# Design review: a nanobody against the equine herpesvirus 2 UL24 homolog

The target is the protein UL24 homolog of equine herpesvirus 2.

Target sequence: MALNFKADTSALSRLPTKRKLAGQKAHLEMYRKLAKYSSVGHLLKFLAIDHPCPTRCQLKIFFEVCLGNRIADCVILLSCGETRLCYIIELKTCMSDSPSMYNETRLCQRSQGLCQLSDALRFISFNAPAGRQKWHLVPHLIFKSQRGLKTIYTETPQFPTNIIHSSPDKLASFFFSRADREVSEKVHAPDAGGQEKMAAKRRLLVPKSKALRARRQRLIERNKKACFKSQEKRARR

Starting nanobody, numbered sequentially rather than by an antibody scheme: QLQLVESGGGLVQAGGSMRLSCAASRNIFYYVVGWHRQAPGKQRELVAKIFLELTDYADSVKGRFTISRDNTKNTVYLQMNSLKVEDTAVYYCAASRSLFEGPYWGQGTQVTVSS

The two are predicted to dock like this:
Amino acid sequence: MALNFKADTSALSRLPTKRKLAGQKAHLEMYRKLAKYSSVGHLLKFLAIDHPCPTRCQLKIFFEVCLGNRIADCVILLSCGETRLCYIIELKTCMSDSPSMYNETRLCQRSQGLCQLSDALRFISFNAPAGRQKWHLVPHLIFKSQRGLKTIYTETPQFPTNIIHSSPDKLASFFFSRADREVSEKVHAPDAGGQEKMAAKRRLLVPKSKALRARRQRLIERNKKACFKSQEKRARR
Amino acid sequence: QLQLVESGGGLVQAGGSMRLSCAASRNIFYYVVGWHRQAPGKQRELVAKIFLELTDYADSVKGRFTISRDNTKNTVYLQMNSLKVEDTAVYYCAASRSLFEGPYWGQGTQVTVSS
């Protein structure tokens, strides 16, 4: 085994069901917060992205975007004058607020996340619609606590290809057509209650969550298989 | 690991110009790079920062200072125009790609603005 992106994905499959369900709830909570921000600066701060933020930006967000055999948790198109950024966000959630990345589960999640981001960027570079405008592809791996969504760790990996040329409207349509419609509906659904209303809303999601979990699980297994095959091809080559 | 080396400081008259350079030991494309300064007896403050093509400046230097980068040379510049005595400080380059790794700092370069 030449690369550690495949290192120990079995640790993620051994996680207790309660942790897996809490992680899915944390993802949805994060998406709902991202969808509600009206300030690009506040949104970037929530993502722990600490770079300059111009005052005039156009922003589009897509959730659970199918990019080949990978599902990106979030894709964000940000246009600030002539600067255009395409963030590809991979979110990992943790039960503990501990700032340490030195445990088996977190190291496995990091390796899986980097593999997902690498394959997602490669897919976008090959399949995005052609256009005249330059876009910077900015992969962003972020670890959040399941309670409170506190940021534990972030990483912006460097991959070989990080620039594409694509028209803004066609690129937005490309991501829109690949975004998960059921997740997008849940993100934008009204949330009228506090904890009790949130619990009732989660109960209504159980039948859909069961089907969504099955579909998502099959995609996750396909992504693991595709990532493993991609690593095998690079090693043999 | 990442090493940053500042250069270009020195003595300059008020109203003059100076360009600082921050050379990195490797590719800093995805790093947020900032110039900070520390005057005697004062706290270190951010002067300017850059990520890709995006820039931001402290209010005290807006319109006078320009941060830029040359990715082929792994170098970030700070062009300082219309210098004031108040700009006298040690200027430091810092680079970070994560809130939880670094930042990496250079050794600093002295800028002295005489009246």

All structures here are computed models, and the outcomes drawn from them are predictions rather than measurements.

## Round 1: Glu101Tyr

Binder Glu101, in CDR3, has no lasting contact with the target. Replacing it with tyrosine leaves predicted affinity about the same. The new ring lies against target Tyr153, apparently adding little, and the starting sequence remains the working design.

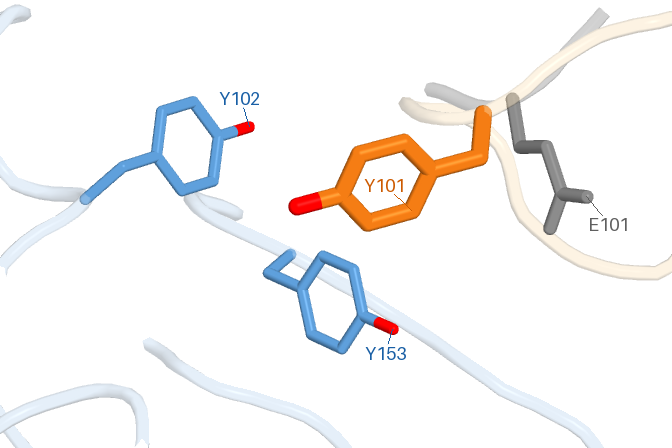
Glu101Tyr is shown with the old side chain in gray, the new one in orange, and target Tyr102 and Tyr153 in blue. Here and below, any dashes link polar atoms that lie close in one sampled model; the description keeps to bonds found in a majority of the models.

## Round 2: Asp56Tyr and Glu101Tyr

Glu101Tyr returns alongside a substitution at CDR2 Asp56, which rests on target Pro52. The predicted effect is neutral, and neither is kept. Tyr56 meets the same proline, while Tyr101 reaches target Met101 and Tyr153 without evident benefit.

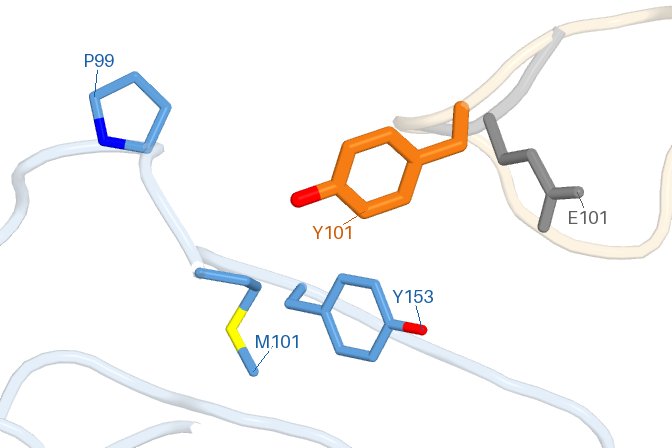
Glu101Tyr is shown with target Pro99, Met101 and Tyr153.

## Round 3: Tyr30Leu and Arg97Gln

In CDR1, Tyr30 hydrogen-bonds to the backbone of target Leu137 and contacts Val138, Pro139, Thr156, Pro157, Gln158 and Asn162. In CDR3, Arg97 only grazes target Thr156. With leucine and glutamine in their places, predicted affinity increases, and this becomes the working design.

Leu30 covers just target Thr156 and Gln158, bonding to the latter through its own backbone, as binder Phe29 now does too. Gln97 forms hydrogen bonds with the backbone of target Thr156. A smaller residue at position 30 may let both loops settle more favorably, but the round does not separate the two substitutions.

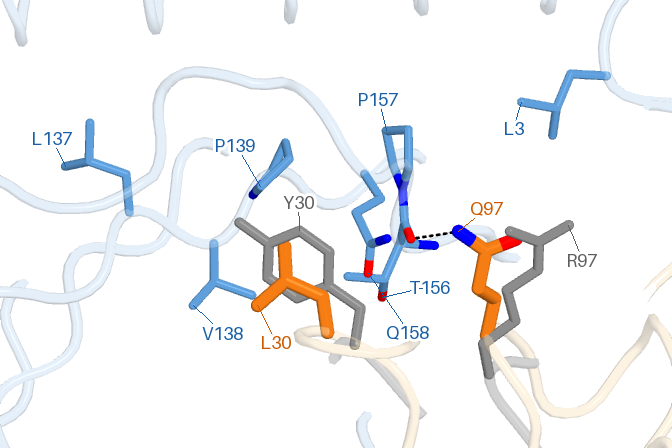
Tyr30Leu and Arg97Gln are shown with target Leu137 to Pro139 and Thr156 to Gln158.

## Round 4: Asn27Gln and Phe100Gln

Glutamine replaces both CDR1 Asn27, whose backbone bonds to target Gln158, and CDR3 Phe100, which lies along target Thr151 to Thr154. Predicted affinity holds steady, so the pair is set aside.

Gln27 keeps the backbone bond. Gln100 contacts target Tyr153 and bonds to the backbones of target Pro99 and Ile152, so polar contacts may stand in for the ring, or the ring may contribute little.

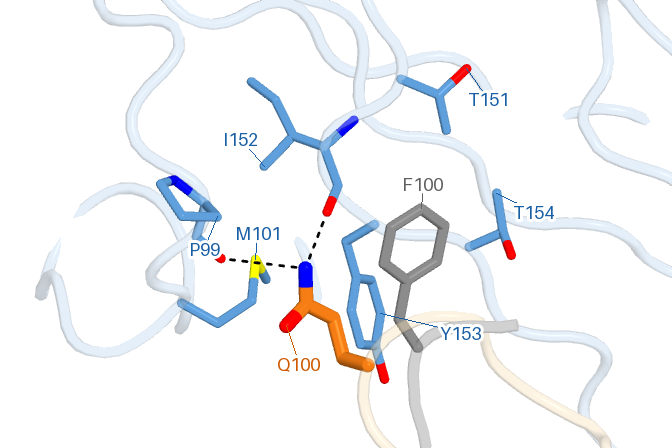
Phe100Gln is shown with target Pro99, Met101 and Thr151 to Thr154.

## Round 5: Phe29Tyr, Leu30Asp and Leu99Tyr

Binder Phe29 touches target Asn162, Leu30 sits on target Thr156 and Gln158, and CDR3 Leu99 meets target Ala48 and Asp50. The predicted effect of changing all three is strongly negative, and the variant is dropped.

Tyr29 hydrogen-bonds to target His136. Asp30 bonds to target Gln158 but leaves Thr156, and Tyr99 trades the leucine's packing for a backbone bond to target Thr154. Binder Asn27, Glu53 and Ser98 lose hydrogen bonds. Partly burying a charge at position 30 or adding bulk at 99 could each be costly.

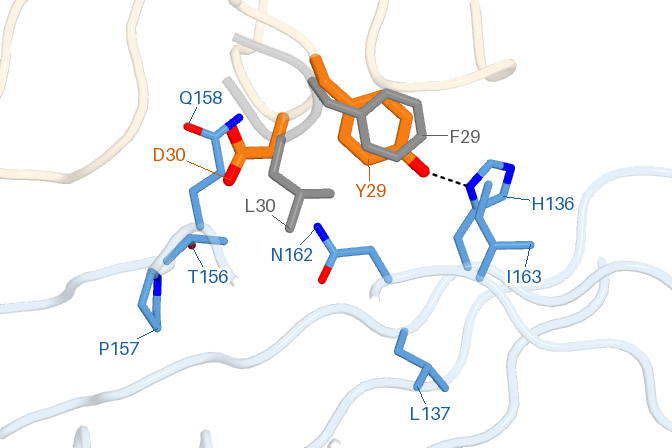
Leu30Asp and Phe29Tyr are shown with target His136, Thr156, Gln158 and Asn162.

## Round 6: Asn27Asp and Leu52Asn

Asn27, with its backbone bond to target Gln158, becomes aspartate, and CDR2 Leu52, which leans on target His136, becomes asparagine. Predicted affinity decreases sharply, and the working design stands.

The model cannot place this variant reliably, so no contacts explain the result. The added charge and the loss of a hydrophobic side chain are both possible causes.

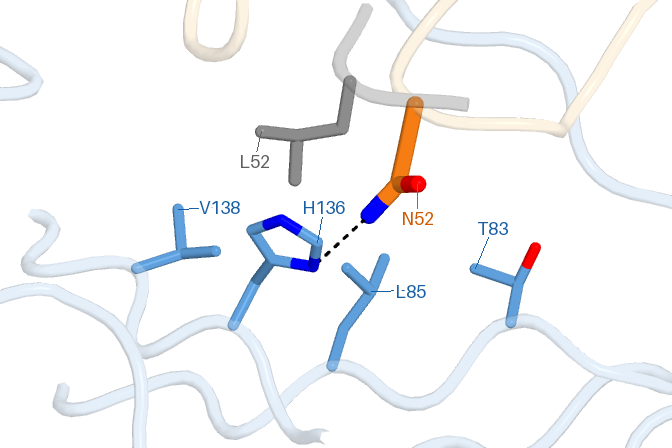
Leu52Asn is shown with target Thr83, Leu85, His136 and Val138.

## Round 7: Asp56Tyr and Phe100Ala

This round adds a ring at Asp56, beside target Pro52, and removes that of Phe100 from target Thr151 to Thr154. There is no appreciable change in predicted affinity, and neither substitution is retained.

Tyr56 stays on the proline, while Ala100 only brushes the target. The broad contact of Phe100 seems to matter less than its extent suggests.

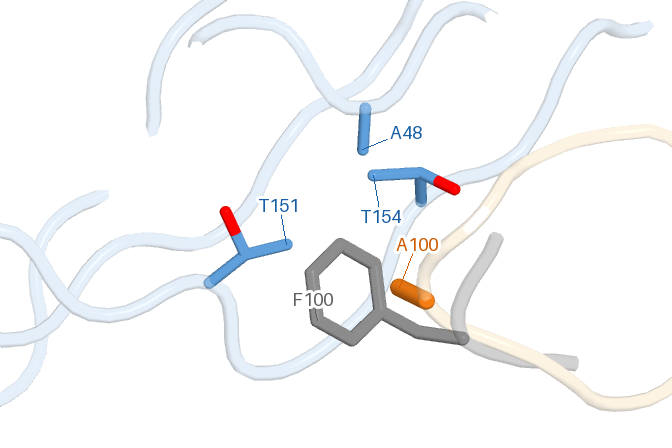
Phe100Ala is shown with target Ala48, Thr151 and Thr154, with the old binder laid onto the new pose.

## Round 8: Glu53Gly

CDR2 Glu53 forms a salt bridge with target Lys134 and a hydrogen bond with Thr83. Glycine has a neutral predicted effect and is not adopted.

Gly53 bonds to target Thr83 through its backbone, and binder Phe51 and Leu54 gain contacts with target Leu85 and Cys80, respectively. Binder Lys49 exchanges its salt bridge to target Asp50 for a bond to that residue's backbone. The loop may adjust enough to offset the lost charge pairs.

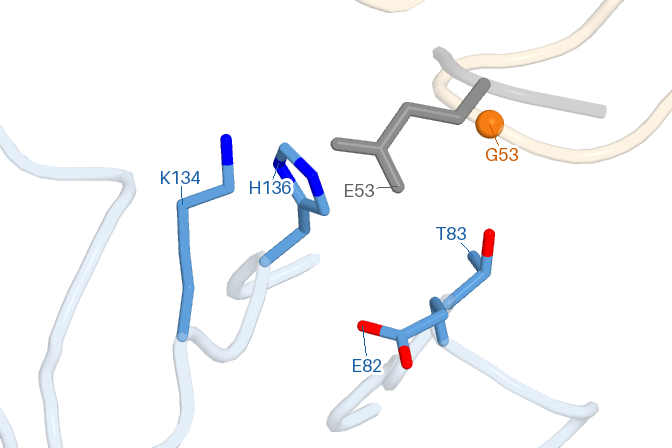
Glu53Gly is shown with target Glu82, Thr83, Lys134 and His136.

## Round 9: Phe29Gln, Phe51Tyr and Gln97Arg

Phe29 contacts target Gln158 and Asn162, CDR2 Phe51 lies against target His51 and Val138, and Gln97 bonds to target Thr156. Together the substitutions leave predicted affinity level, and none is carried forward.

Gln29 makes only glancing contact, and Tyr51 keeps target His51. Arg97 bonds to target Thr156 and Gln158, perhaps balancing the bonds to Gln158 that CDR1 loses. Tolerance of arginine hints that Leu30 matters more in round 3, without isolating it.

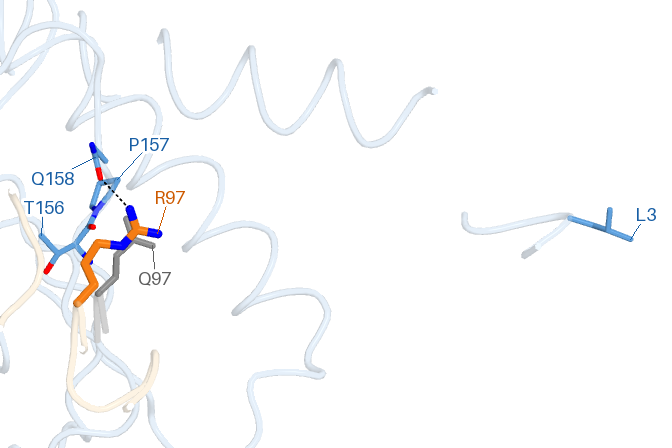
Gln97Arg is shown with target Leu3 and Thr156 to Gln158.

## Round 10: Phe29Tyr

Phe29, whose ring meets target Asn162 and whose backbone bonds to Gln158, now changes alone. Predicted affinity increases, and Tyr29 joins the working design.

The tyrosine keeps those contacts, hydrogen-bonds to target His136 and packs against His136 and Ile163. Its hydroxyl plausibly anchors the ring there. The loss in round 5 therefore probably stems from the accompanying substitutions.

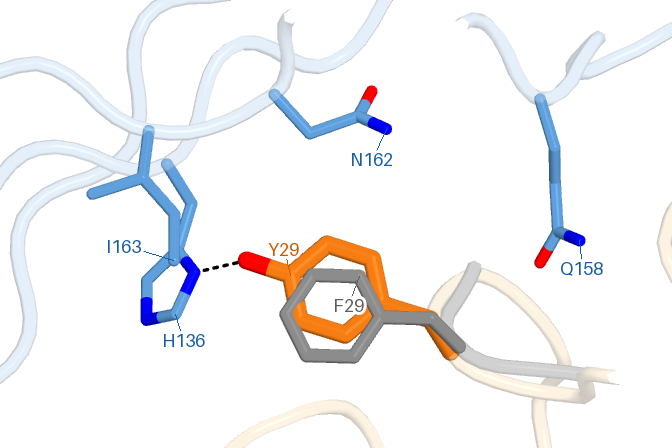
Phe29Tyr is shown with target His136, Gln158, Asn162 and Ile163.

## Round 11: Lys49Ser and Ile50Val

In CDR2, Lys49 pairs with target Asp50 and rests on target Pro52, which binder Ile50 scarcely reaches. Shortening both makes little difference to predicted affinity, and the working design is unchanged.

Ser49 and Val50 only skim the proline. The salt bridge appears dispensable, as charge pairs competing with water often are.

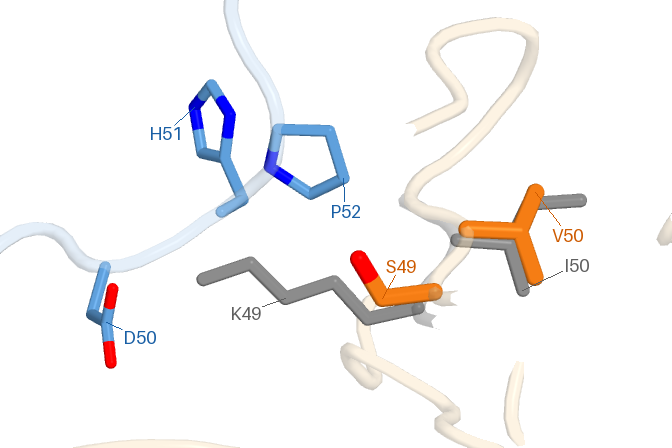
Lys49Ser and Ile50Val are shown with target Asp50, His51 and Pro52.

## Round 12: Thr55Ile, Asp56Tyr and Ser96Arg

CDR2 Thr55 lightly touches target Pro52, Asp56 sits against it, and CDR3 Ser96 has no persistent target contact. The predicted effect of the three substitutions is positive, and all enter the working design.

Their contacts hardly change and do not explain the gain, although binder Gln97 now also packs against target Thr156. More hydrophobic surroundings may suit the proline, but Asp56Tyr brings no gain in the combinations of rounds 2 and 7, and no single substitution can be credited.

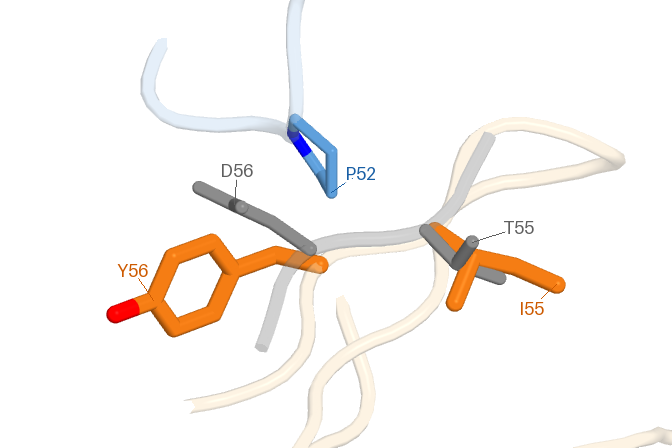
Asp56Tyr and Thr55Ile are shown with target Pro52.

## Round 13: Ile28His and Leu30Thr

CDR1 Ile28 just reaches target Gln158, while Leu30 covers target Thr156 and Gln158. With histidine and threonine there, predicted affinity decreases steeply, and both are discarded.

His28 remains peripheral. Thr30 adds a hydrogen bond to target Gln158 but loses Thr156, and binder Tyr29 no longer packs against target His136, Asn162 or Ile163. As in round 5, a polar residue at position 30 may unsettle CDR1, though His28 could also reshape the loop.

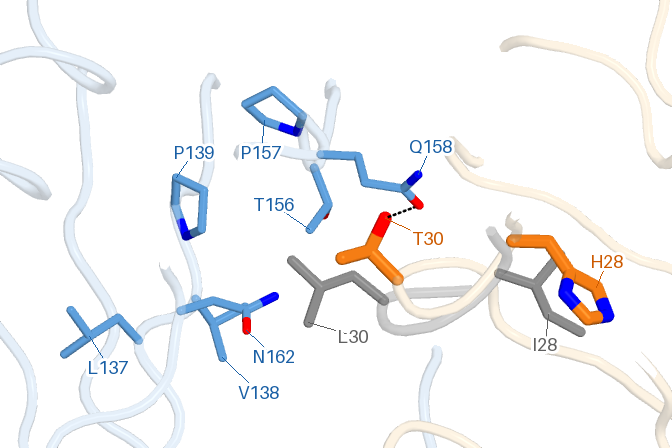
Leu30Thr and Ile28His are shown with target Leu137 to Pro139, Thr156 to Gln158 and Asn162.

## Round 14: Phe100Ala

Phe100, spanning target Thr151 to Thr154, is cut back to alanine on its own. Predicted affinity is essentially unchanged, and phenylalanine stays.

Ala100 retains only target Thr154, while CDR1 gains some contacts and loses others. With rounds 4 and 7, this suggests that the ring is optional.

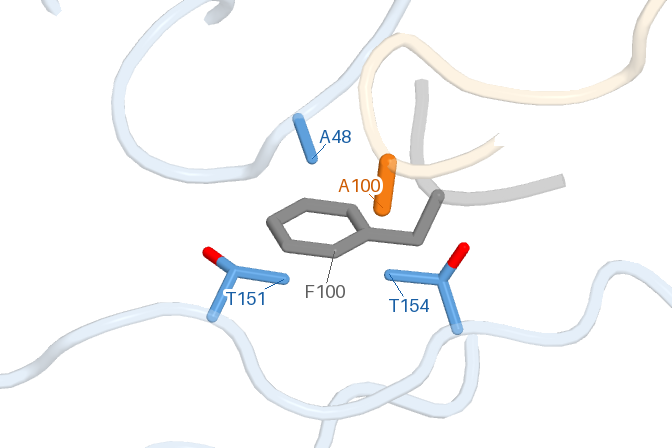
Phe100Ala is shown beside target Ala48, Thr151 and Thr154, with the old binder superimposed on the new pose.

## Round 15: Tyr29Asn

Tyr29 bonds to target His136 and Gln158 and lies against His136, Asn162 and Ile163. The predicted effect of asparagine is neutral, and the working design keeps tyrosine.

Asn29 merely grazes target Gln158, while binder Glu53 bonds to target Thr83 and Gln97 contacts target Glu155. These shifts might compensate, but the contacts do not clearly reconcile this result with round 10. The tyrosine's hydrogen bond cannot be considered essential.

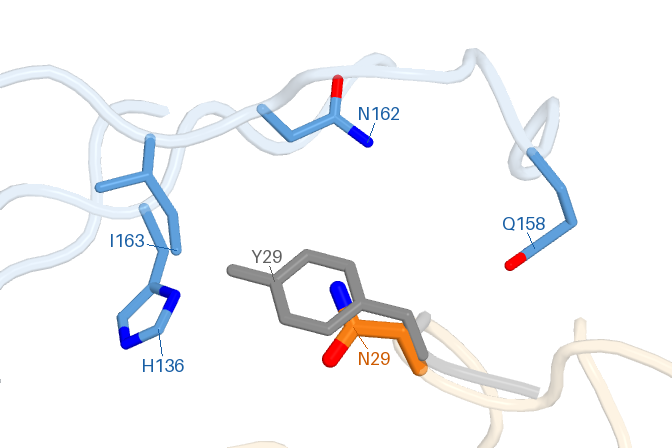
Tyr29Asn is shown with target His136, Gln158, Asn162 and Ile163.

## The resulting design

The best design overall comes from round 12 and carries Phe29Tyr, Tyr30Leu, Thr55Ile, Asp56Tyr, Ser96Arg and Arg97Gln. Relative to the start, predicted affinity increases greatly, and the interface is modeled with confidence.

Final sequence: QLQLVESGGGLVQAGGSMRLSCAASRNIYLYVVGWHRQAPGKQRELVAKIFLELIYYADSVKGRFTISRDNTKNTVYLQMNSLKVEDTAVYYCAARQSLFEGPYWGQGTQVTVSS

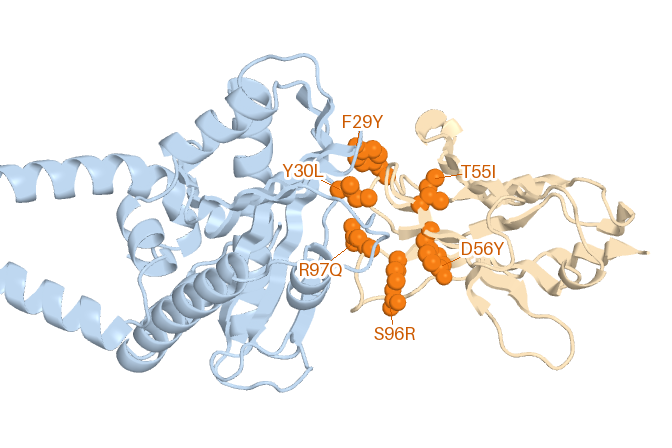
The final complex is shown with the target in pale blue, the binder in pale orange and the substituted side chains as orange spheres.

## What the predictions favor

The predictions favor a CDR1 whose backbone bonds to target Gln158, with a medium-sized hydrophobic residue, leucine, at binder position 30 against target Thr156. At position 29, tyrosine facing target His136 is preferred to phenylalanine, although asparagine does about as well in the final design.

In CDR2, the favored design places Phe51, Leu52, Leu54 and Tyr56 against the target's His51, Pro52 and His136, and includes Ile55 and Tyr56 as a set with CDR3 Arg96. Binder Gln97 and Ser98 supply hydrogen bonds to the target backbone at Thr156 and Thr154, and Leu99 covers target Ala48 and Asp50. The binder's Lys49 and Glu53 salt bridges and Phe100 ring each look replaceable, and tyrosine at 101 offers no predicted gain.

Every large predicted loss involves replacing a contacting binder leucine, at 30, 52 or 99, with something more polar. None of these substitutions is tested alone, but the predictions favor keeping those sites aliphatic and avoiding polar or charged replacements, even ones that add a hydrogen bond.